# Fitting an antibody Fv to a MafI family immunity protein

A phenylalanine stands out in a loop of this target, a large aromatic ring among acidic neighbours. The protein is a MafI family immunity protein from Alteromonadales, possibly a single domain of it, and the site extends from that loop across nearby helices. Every structure and binding outcome described here is computed, not measured.

Target sequence: MSTTEKWKLISEELLAAYKLLPSDIKESDFGYSKEDFLHYLSVNELRLAMEELDGVMENNISPGVLFWEHMINAANLMNRPEHATKYERFKIAT

Starting antibody Fv: VH: QVQLVQSGAEVKKPGASVKVSCKASGYNFTEYAMNWVRQAPGQGLEWMGDISPDDDDTQYDKKFQGRVTMTRDTSISTAYMELSRLRSDDTAVYYCARARMYRRRKAYMDVWGQGTTVTVSS VL: DIQMTQSPSFLSASVGDRVTITCRASQGVITKLAWYQQKPEKAPKRLIYAASRLDSGVPSRFSGSGSGTEFTLTISSLQPEDFATYYCQQSVNDFLTFGQGTKLEIK

Modelled complex:
Amino acid sequence: MSTTEKWKLISEELLAAYKLLPSDIKESDFGYSKEDFLHYLSVNELRLAMEELDGVMENNISPGVLFWEHMINAANLMNRPEHATKYERFKIAT
Amino acid sequence: QVQLVQSGAEVKKPGASVKVSCKASGYNFTEYAMNWVRQAPGQGLEWMGDISPDDDDTQYDKKFQGRVTMTRDTSISTAYMELSRLRSDDTAVYYCARARMYRRRKAYMDVWGQGTTVTVSS
Amino acid sequence: DIQMTQSPSFLSASVGDRVTITCRASQGVITKLAWYQQKPEKAPKRLIYAASRLDSGVPSRFSGSGSGTEFTLTISSLQPEDFATYYCQQSVNDFLTFGQGTKLEIK
């Protein structure tokens, strides 16, 4: 798999997670936002996009198991096992 | 009460090293990254780097890469910054400052230590 | 490296004045910007985060605005305790940078 193909797969996983967000998202106290997530994605800052999307959920109920599965898939595609482990815990707590 | 208390002033000769400590209290030390920022006399703030609470991963500004080491001891809620091969232009006040890590790394520095004056003179 | 440039570097104003300080980023930082106040021989204090959100306990005369590359800090009616140096700081990536500072002095 080429680097470009891998980046596309990661972006697709993050967009899939993004689409599972409820329409009435409460704003983060630390300034994480859907808009900033989309920006990071648009400039191919995939780790920062993933971290931003996680931060968006600060004041919100978990969007469900499928959301965290997409986040775990993205983390694994990036070879970031610490992120994946953390997101597994969030999935279980859902 | 959230508080960061730094070690006392240091006077060093060029070529020496300095290790500044920053003891945290009043919050969960493992939930915040520790940043180090310095300020030379009459000058602005300069970010040096940080240490992550999750895995002790560090990020250093290129200006200090190879001379700075940031560590922490979670058992005593203390962070350390060591700067080696000191030069006279390293004379500054050195601050520690925490930044919240909520589910991920990156936030704004909300609580600062009182500062530690390091003077480097021949 | 993202360079943060503040203007003006020095500002002289009277109590009651409206003061505006500008911060320009060399690259877009979205809204990942904070403003700090520093008084002589004191540590900086955060005023604003996420470009426009006031920190707890900060007077409402302080406000922030902007996104992308251009940001402003406004003090609507200057008070004696507001004479200080102000710094902007970006956190759009892993490497944080400060503006050079704006010193606000009594006229």

Numbering runs sequentially along each chain, without an antibody numbering scheme. Each step is compared with the working design, the best variant up to that point.

## 1. Heavy-chain p.Tyr102Lys

Heavy-chain Tyr102, in CDR-H3, rests against target Glu58. With lysine in its place, predicted affinity is lower, so tyrosine stays. The variant cannot be placed reliably on the target. Although a positive charge might seem to suit glutamate, the ring's broad surface probably matters more.

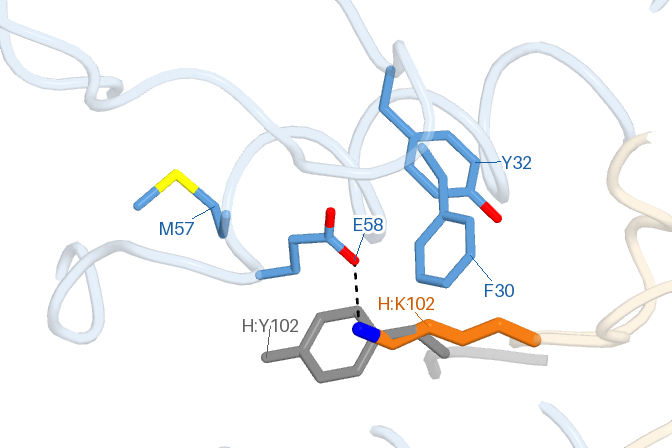
Heavy-chain p.Tyr102Lys, with the old side chain gray, the new one orange, and target Phe30, Tyr32, Met57 and Glu58 blue. Dashes in these pictures mark polar contacts in a single prediction; the discussion ignores those that don't recur across predictions.

## 2. Light-chain p.Lys32Met

In CDR-L1, light-chain Lys32 forms salt bridges with target Asp36 and Glu52 and hydrogen-bonds to the target's Gly31 backbone. The methionine variant scores below the working design and is dropped. Its binding geometry is uncertain, but methionine offers similar length without the charged amino group, which this acidic patch likely needs.

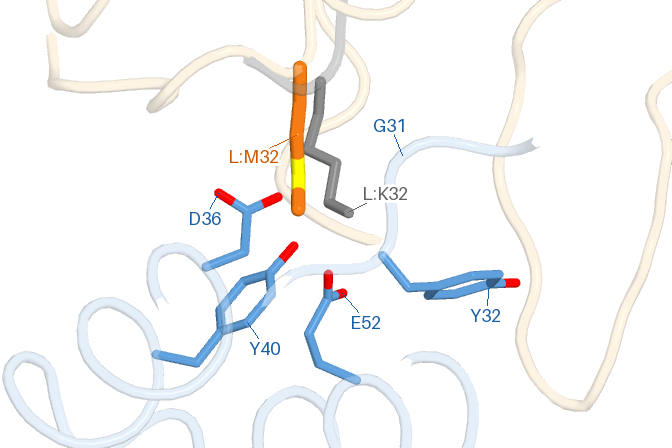
Light-chain p.Lys32Met with target Gly31, Asp36 and Glu52.

## 3. Light-chain p.Ile30Gly

Light-chain Ile30, also in CDR-L1, lies against target Asp36, His39 and Tyr40 on a helix. Replacing it with glycine is expected to reduce affinity, and isoleucine is retained. No dependable complex emerges. Lost packing and a more flexible loop are both plausible causes.

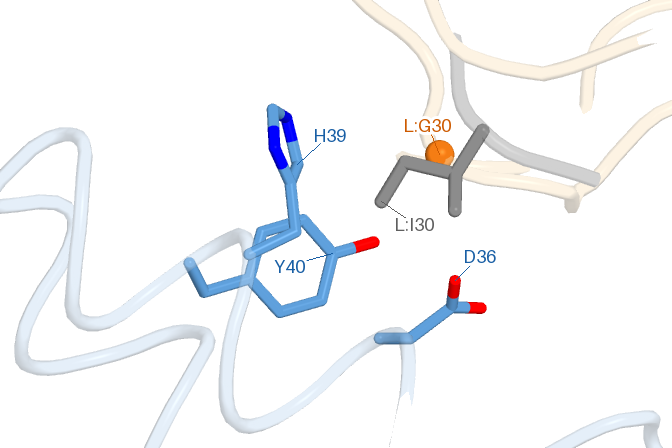
Light-chain p.Ile30Gly with target Asp36, His39 and Tyr40.

## 4. Light-chain p.Ile30Trp

The same isoleucine, against the same helix, now becomes tryptophan. Predicted binding is weaker, and the mutation is set aside. Again the model settles on no clear arrangement. Taken with glycine, this suggests that the position needs a particular fit which bulk alone cannot supply.

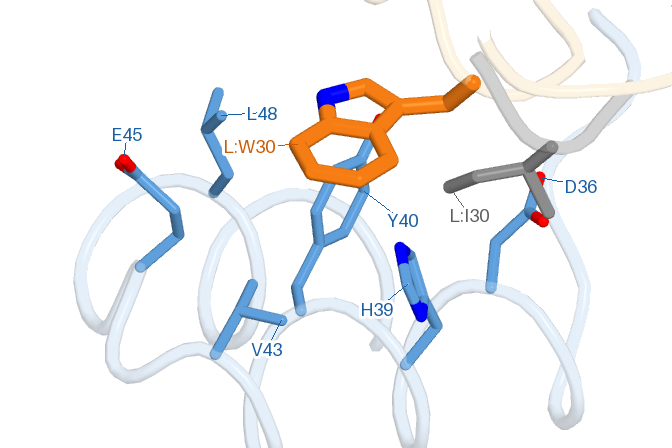
Light-chain p.Ile30Trp with target Asp36, His39, Tyr40 and Val43.

## 5. Heavy-chain p.Arg103Glu

This mutation reverses the charge of heavy-chain Arg103, a CDR-H3 residue touching target Asp54 and Phe90. Predicted affinity is about the same, so arginine remains. The glutamate meets target Glu51, hydrogen-bonds to His83 and forms a salt bridge with Lys86, but also sits near the negative Asp54. Gains and penalties may cancel.

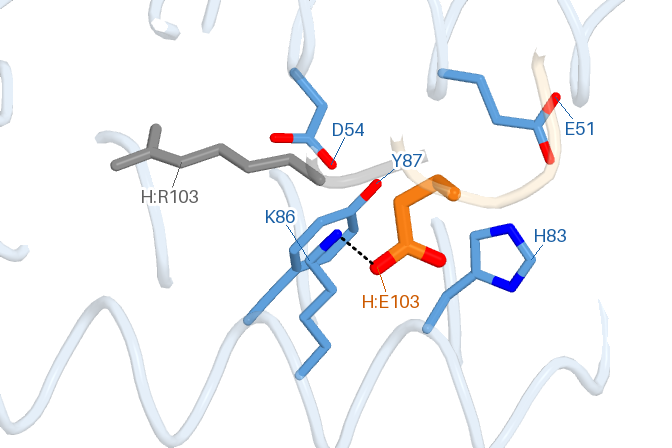
Heavy-chain p.Arg103Glu, the old binder overlaid on the new pose, with target Glu51, Asp54, His83 and Lys86.

## 6. Heavy-chain p.Arg103Met

Uncharged methionine next replaces that arginine beside target Asp54 and Phe90. The variant scores roughly level with the working design and is not adopted. Methionine leans on target His83 and Lys86 instead. Positive, negative and neutral long side chains fare alike, suggesting that none contributes much overall.

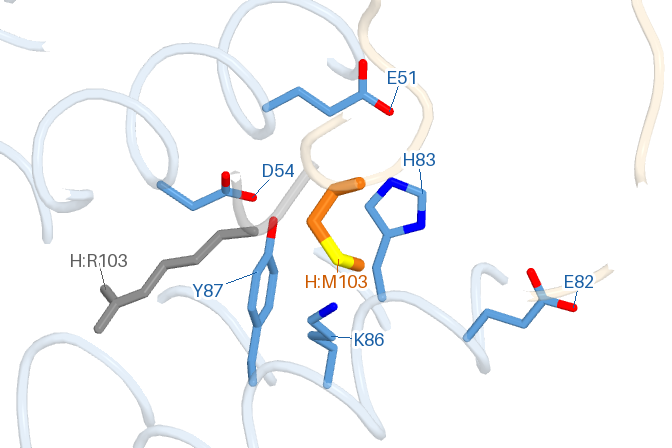
Heavy-chain p.Arg103Met, the old binder overlaid on the new pose, with target Asp54, His83 and Lys86.

## 7. Heavy-chain p.Arg104Phe

The neighbouring heavy-chain Arg104 only grazes target Glu51. Phenylalanine here is expected to enhance affinity, and it enters the working design. Its ring settles among target Glu51, Glu82, His83, Lys86 and Tyr87, while heavy-chain Arg105 gains a salt bridge with target Glu51. The ring probably fills an underused surface, where aromatic residues and the carbon stems of charged ones offer good packing.

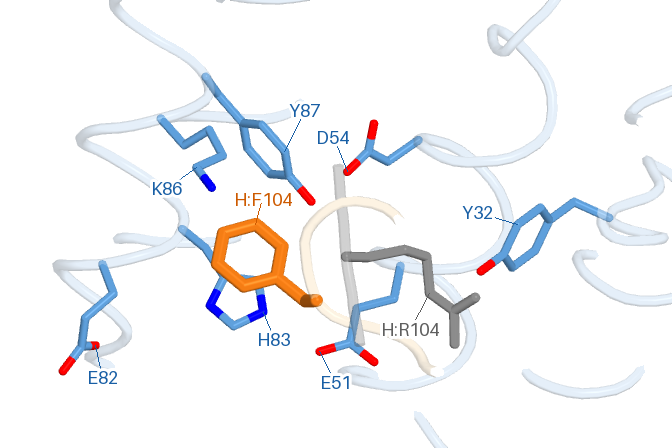
Heavy-chain p.Arg104Phe with target Glu51, Glu82, His83, Lys86 and Tyr87.

## 8. Heavy-chain p.Arg103Ala

With phenylalanine next door, heavy-chain Arg103 touches target Phe90 and forms a salt bridge with Asp54. Trimmed to alanine, it gives higher predicted affinity, and the mutation is carried forward.

Alanine keeps only the Phe90 contact, and the loop's other interactions shift. The backbones of heavy-chain Tyr102 and Arg105 now hydrogen-bond to target Tyr32, and heavy-chain Arg100 pairs with target Glu58. In exchange, Tyr102 leaves target Phe30 and Arg105 loses its bridge to target Glu51. A small side chain may let CDR-H3 seat better, although the longer replacements were tested before Phe104 was present.

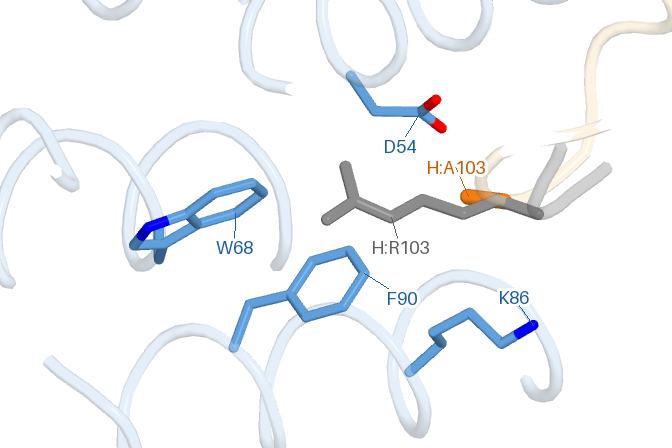
Heavy-chain p.Arg103Ala with target Asp54, Lys86 and Phe90.

## 9. Heavy-chain p.Tyr102Arg and p.Ala103Asp

Besides its backbone hydrogen bond, heavy-chain Tyr102 now spreads over target Tyr32, Asp54, Gly55, Glu58 and Phe90, while heavy-chain Ala103 touches Phe90. With both made charged, predicted binding is far weaker, and the pair is rejected.

Arg102 forms salt bridges with target Asp54 and Glu58 but approaches the positive Lys86. Asp103 pairs with that lysine but lies against target Asp54. The heavy chain's own Asp54, in CDR-H2, loses its bridge to target Lys86, and heavy-chain Phe104 loses target Glu51 and Tyr87. The new ion pairs apparently cannot repay the repulsion and lost packing, though neither mutation can be blamed alone.

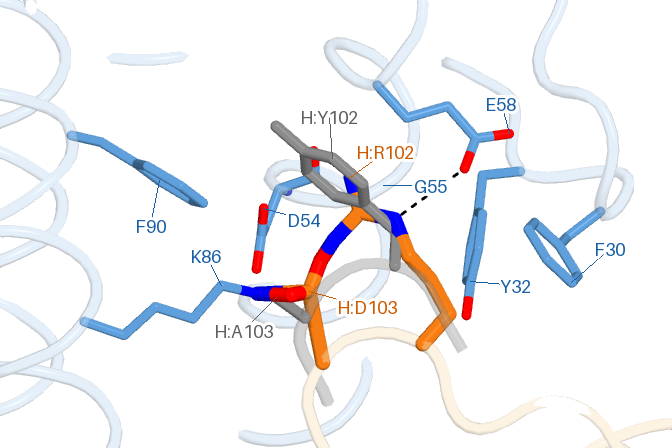
Heavy-chain p.Tyr102Arg and p.Ala103Asp with target Tyr32, Asp54, Glu58, Lys86 and Phe90.

## 10. Light-chain p.Tyr49Phe and p.Asp94Lys

Light-chain Tyr49, a framework residue, covers target Asp29, Phe30 and Gly31 and hydrogen-bonds to the Asp29 backbone. Light-chain Asp94, in CDR-L3, pairs with target Arg47. The double mutant scores far below the working design and is discarded.

Lacking the hydroxyl, Phe49 retains only target Phe30, and Lys94 finds no stable partner. Heavy-chain Tyr102 also loses target Tyr32, and heavy-chain Arg105 loses a hydrogen bond to target Tyr40. Either the missing hydroxyl or the reversed charge could be responsible, or both.

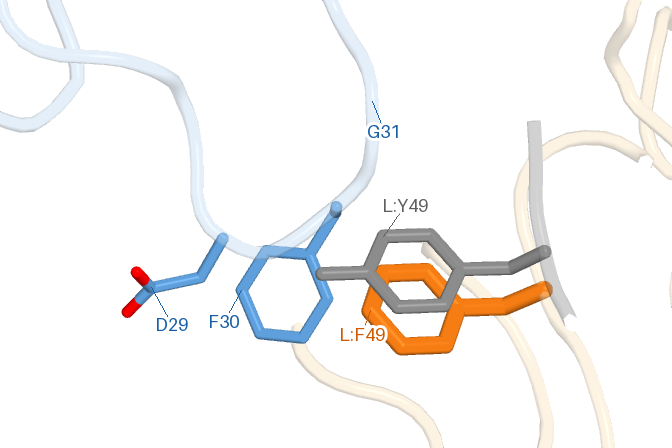
Light-chain p.Tyr49Phe with target Asp29, Phe30 and Gly31.

## 11. Light-chain p.Ile30Leu

Light-chain Ile30, still against target Asp36, His39 and Tyr40, becomes its isomer leucine. Predicted affinity is lower, so isoleucine stays. Leucine touches the same residues, and the local contacts do not explain the result. Farther away, heavy-chain Tyr102 loses target Tyr32 and heavy-chain Arg105 its hydrogen bond to target Tyr40. Isoleucine's branching may position the Fv in a way that glycine, tryptophan and leucine cannot.

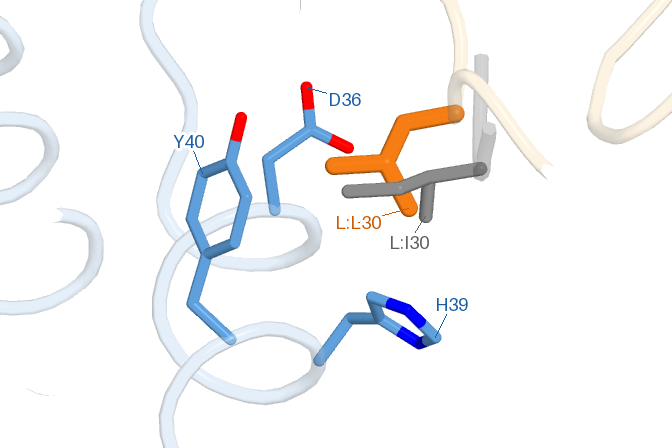
Light-chain p.Ile30Leu with target Asp36, His39 and Tyr40.

## 12. Light-chain p.Val92Tyr

In CDR-L3, light-chain Val92 touches target Tyr40 and hydrogen-bonds to it through its own backbone. Predicted binding is stronger with tyrosine, which joins the working design. It preserves those interactions and adds packing and a hydrogen bond with target His39. The likely benefit is longer reach along the helix with the existing hold intact.

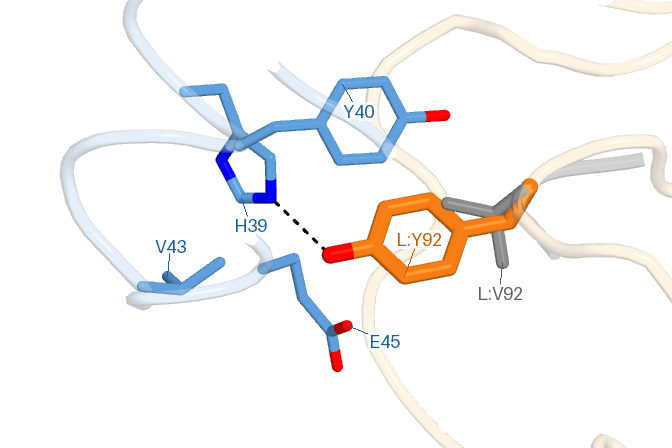
Light-chain p.Val92Tyr with target His39, Tyr40 and Val43.

## 13. Heavy-chain p.Ala107Leu and light-chain p.Asn93Trp

Heavy-chain Ala107, in CDR-H3, sits against target Phe30, while light-chain Asn93, in CDR-L3, scarcely reaches target Leu48. Enlarging both is expected to enhance affinity, and both are kept.

Leu107 contacts target Tyr32 instead, and Trp93 lies on target Glu45 and Leu48. Heavy-chain Arg105 also reaches Leu48, although light-chain Lys32 and Tyr49 lose packing against target Tyr40 and Asp29, respectively. Added hydrophobic contact plausibly explains the gain, which belongs to the pair.

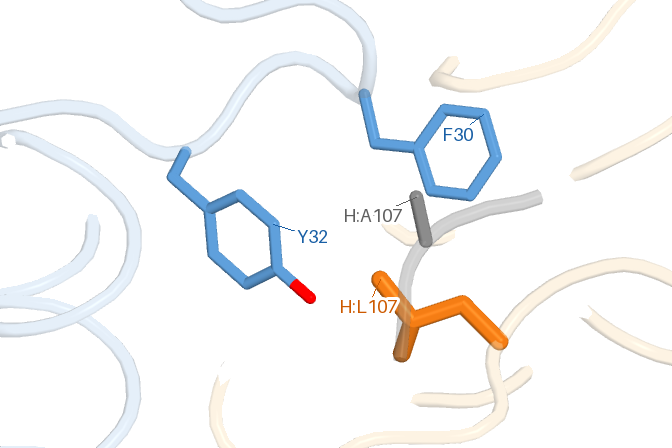
Heavy-chain p.Ala107Leu with target Phe30 and Tyr32.

## 14. Heavy-chain p.Arg100Tyr and light-chain p.Trp93Ser

Heavy-chain Arg100 rests on target Phe30 and pairs with Glu58, and light-chain Trp93 covers target Glu45 and Leu48. Replacing them leaves predicted affinity essentially unchanged, and the working design stands.

Tyr100 keeps Phe30 without the salt bridge, Ser93 merely brushes Leu48, and heavy-chain Tyr102 loses packing with target Tyr32. Either the lost contacts are worth little, or one mutation offsets the other.

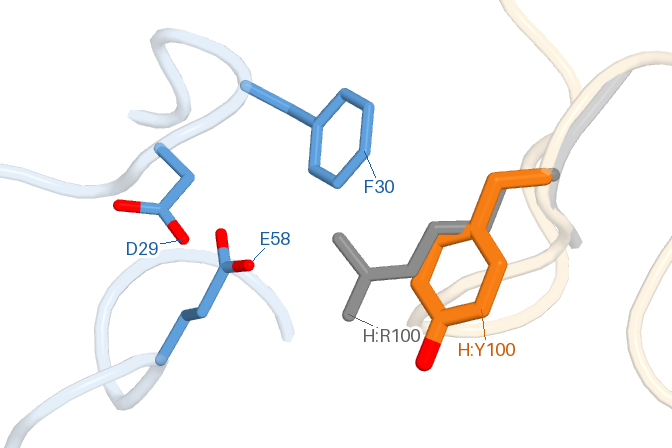
Heavy-chain p.Arg100Tyr with target Asp29, Phe30 and Glu58.

## 15. Heavy-chain p.Arg100Pro and p.Leu107Thr

These mutations flank the tip of CDR-H3, where Arg100 engages target Phe30 and Glu58, and Leu107 touches target Tyr32. The variant scores above the working design and replaces it.

Pro100 stays against Phe30 while giving up the salt bridge, and Thr107 touches both Phe30 and Tyr32. Light-chain Lys32 regains target Tyr40, and light-chain Tyr49 picks up target Gly31. Proline may stiffen the loop while compact threonine fits beside the rings, but their contributions cannot be separated.

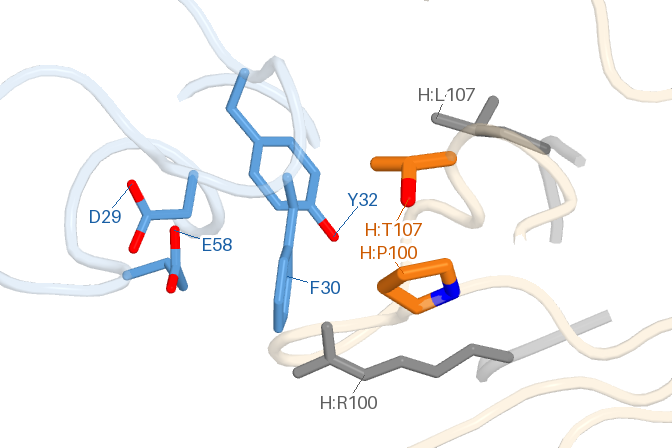
Heavy-chain p.Arg100Pro and p.Leu107Thr with target Phe30, Tyr32 and Glu58.

## 16. Light-chain p.Lys32Glu and p.Arg53Leu

Light-chain Lys32 bridges target Asp36 and Glu52 and leans on Tyr40. Light-chain Arg53, in CDR-L2, pairs with target Glu27 and hydrogen-bonds to the target's Ser28 backbone. With both replaced, predicted affinity is far lower, and neither mutation is kept.

The model offers no trustworthy placement. Glutamate would face an acidic patch, and leucine cannot make arginine's polar interactions, so lost charge complementarity is the likely cause. The share due to position 53 is unknown.

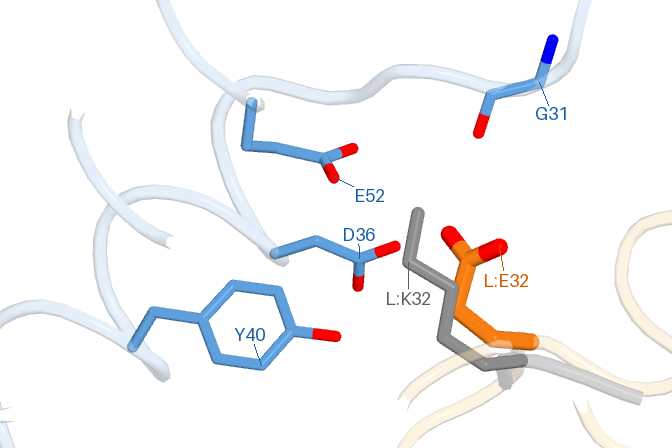
Light-chain p.Lys32Glu, the variant overlaid on the earlier design's pose, with target Gly31, Asp36, Tyr40 and Glu52.

## The resulting design

The best design comes from step 15 and scores far above the start. Relative to the starting Fv, it carries heavy-chain p.Arg100Pro, p.Arg103Ala, p.Arg104Phe and p.Ala107Thr, with light-chain p.Val92Tyr and p.Asn93Trp.

Final sequence: VH: QVQLVQSGAEVKKPGASVKVSCKASGYNFTEYAMNWVRQAPGQGLEWMGDISPDDDDTQYDKKFQGRVTMTRDTSISTAYMELSRLRSDDTAVYYCARAPMYAFRKTYMDVWGQGTTVTVSS VL: DIQMTQSPSFLSASVGDRVTITCRASQGVITKLAWYQQKPEKAPKRLIYAASRLDSGVPSRFSGSGSGTEFTLTISSLQPEDFATYYCQQSYWDFLTFGQGTKLEIK

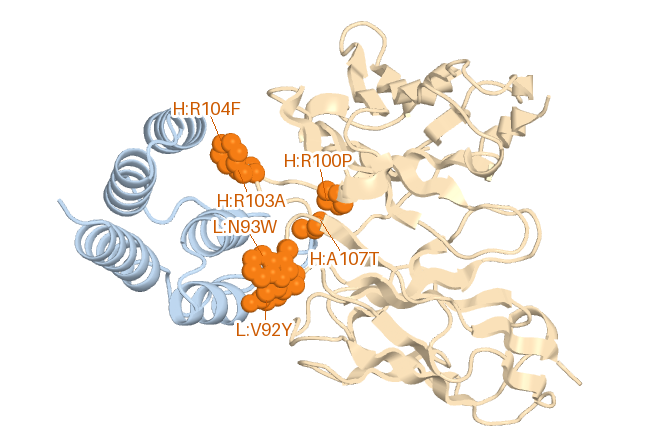
The whole final complex, with the target pale blue, the binder pale orange and side chains that differ from the start as orange spheres.

## What this target wants from a binder

On the heavy chain, the predictions favor aromatic rings at 102 and 104 with a small residue, alanine, between them. Tyr102 spans the target from Tyr32 to Glu58 and Phe90, and Phe104 fills the surface around target His83, Lys86 and Tyr87. Heavy-chain Pro100 and Thr107, favored as a pair, meet target Phe30, while heavy-chain Arg105 links target Tyr32 and Tyr40.

On the light chain, they favor isoleucine at 30 and tyrosine at 92 against target His39 and Tyr40, and lysine at 32 facing target Asp36 and Glu52. Light-chain Tyr49, Arg53 and Asp94 look worth keeping for their polar contacts, though each was changed only in a double mutant. The case for light-chain Trp93 is less certain.

The predictions argue against putting a positive charge in place of heavy-chain Tyr102, removing the charge of light-chain Lys32, or reshaping light-chain Ile30 even subtly. Acidic as the site is, they favor close packing and backbone hydrogen bonds in CDR-H3 over additional salt bridges.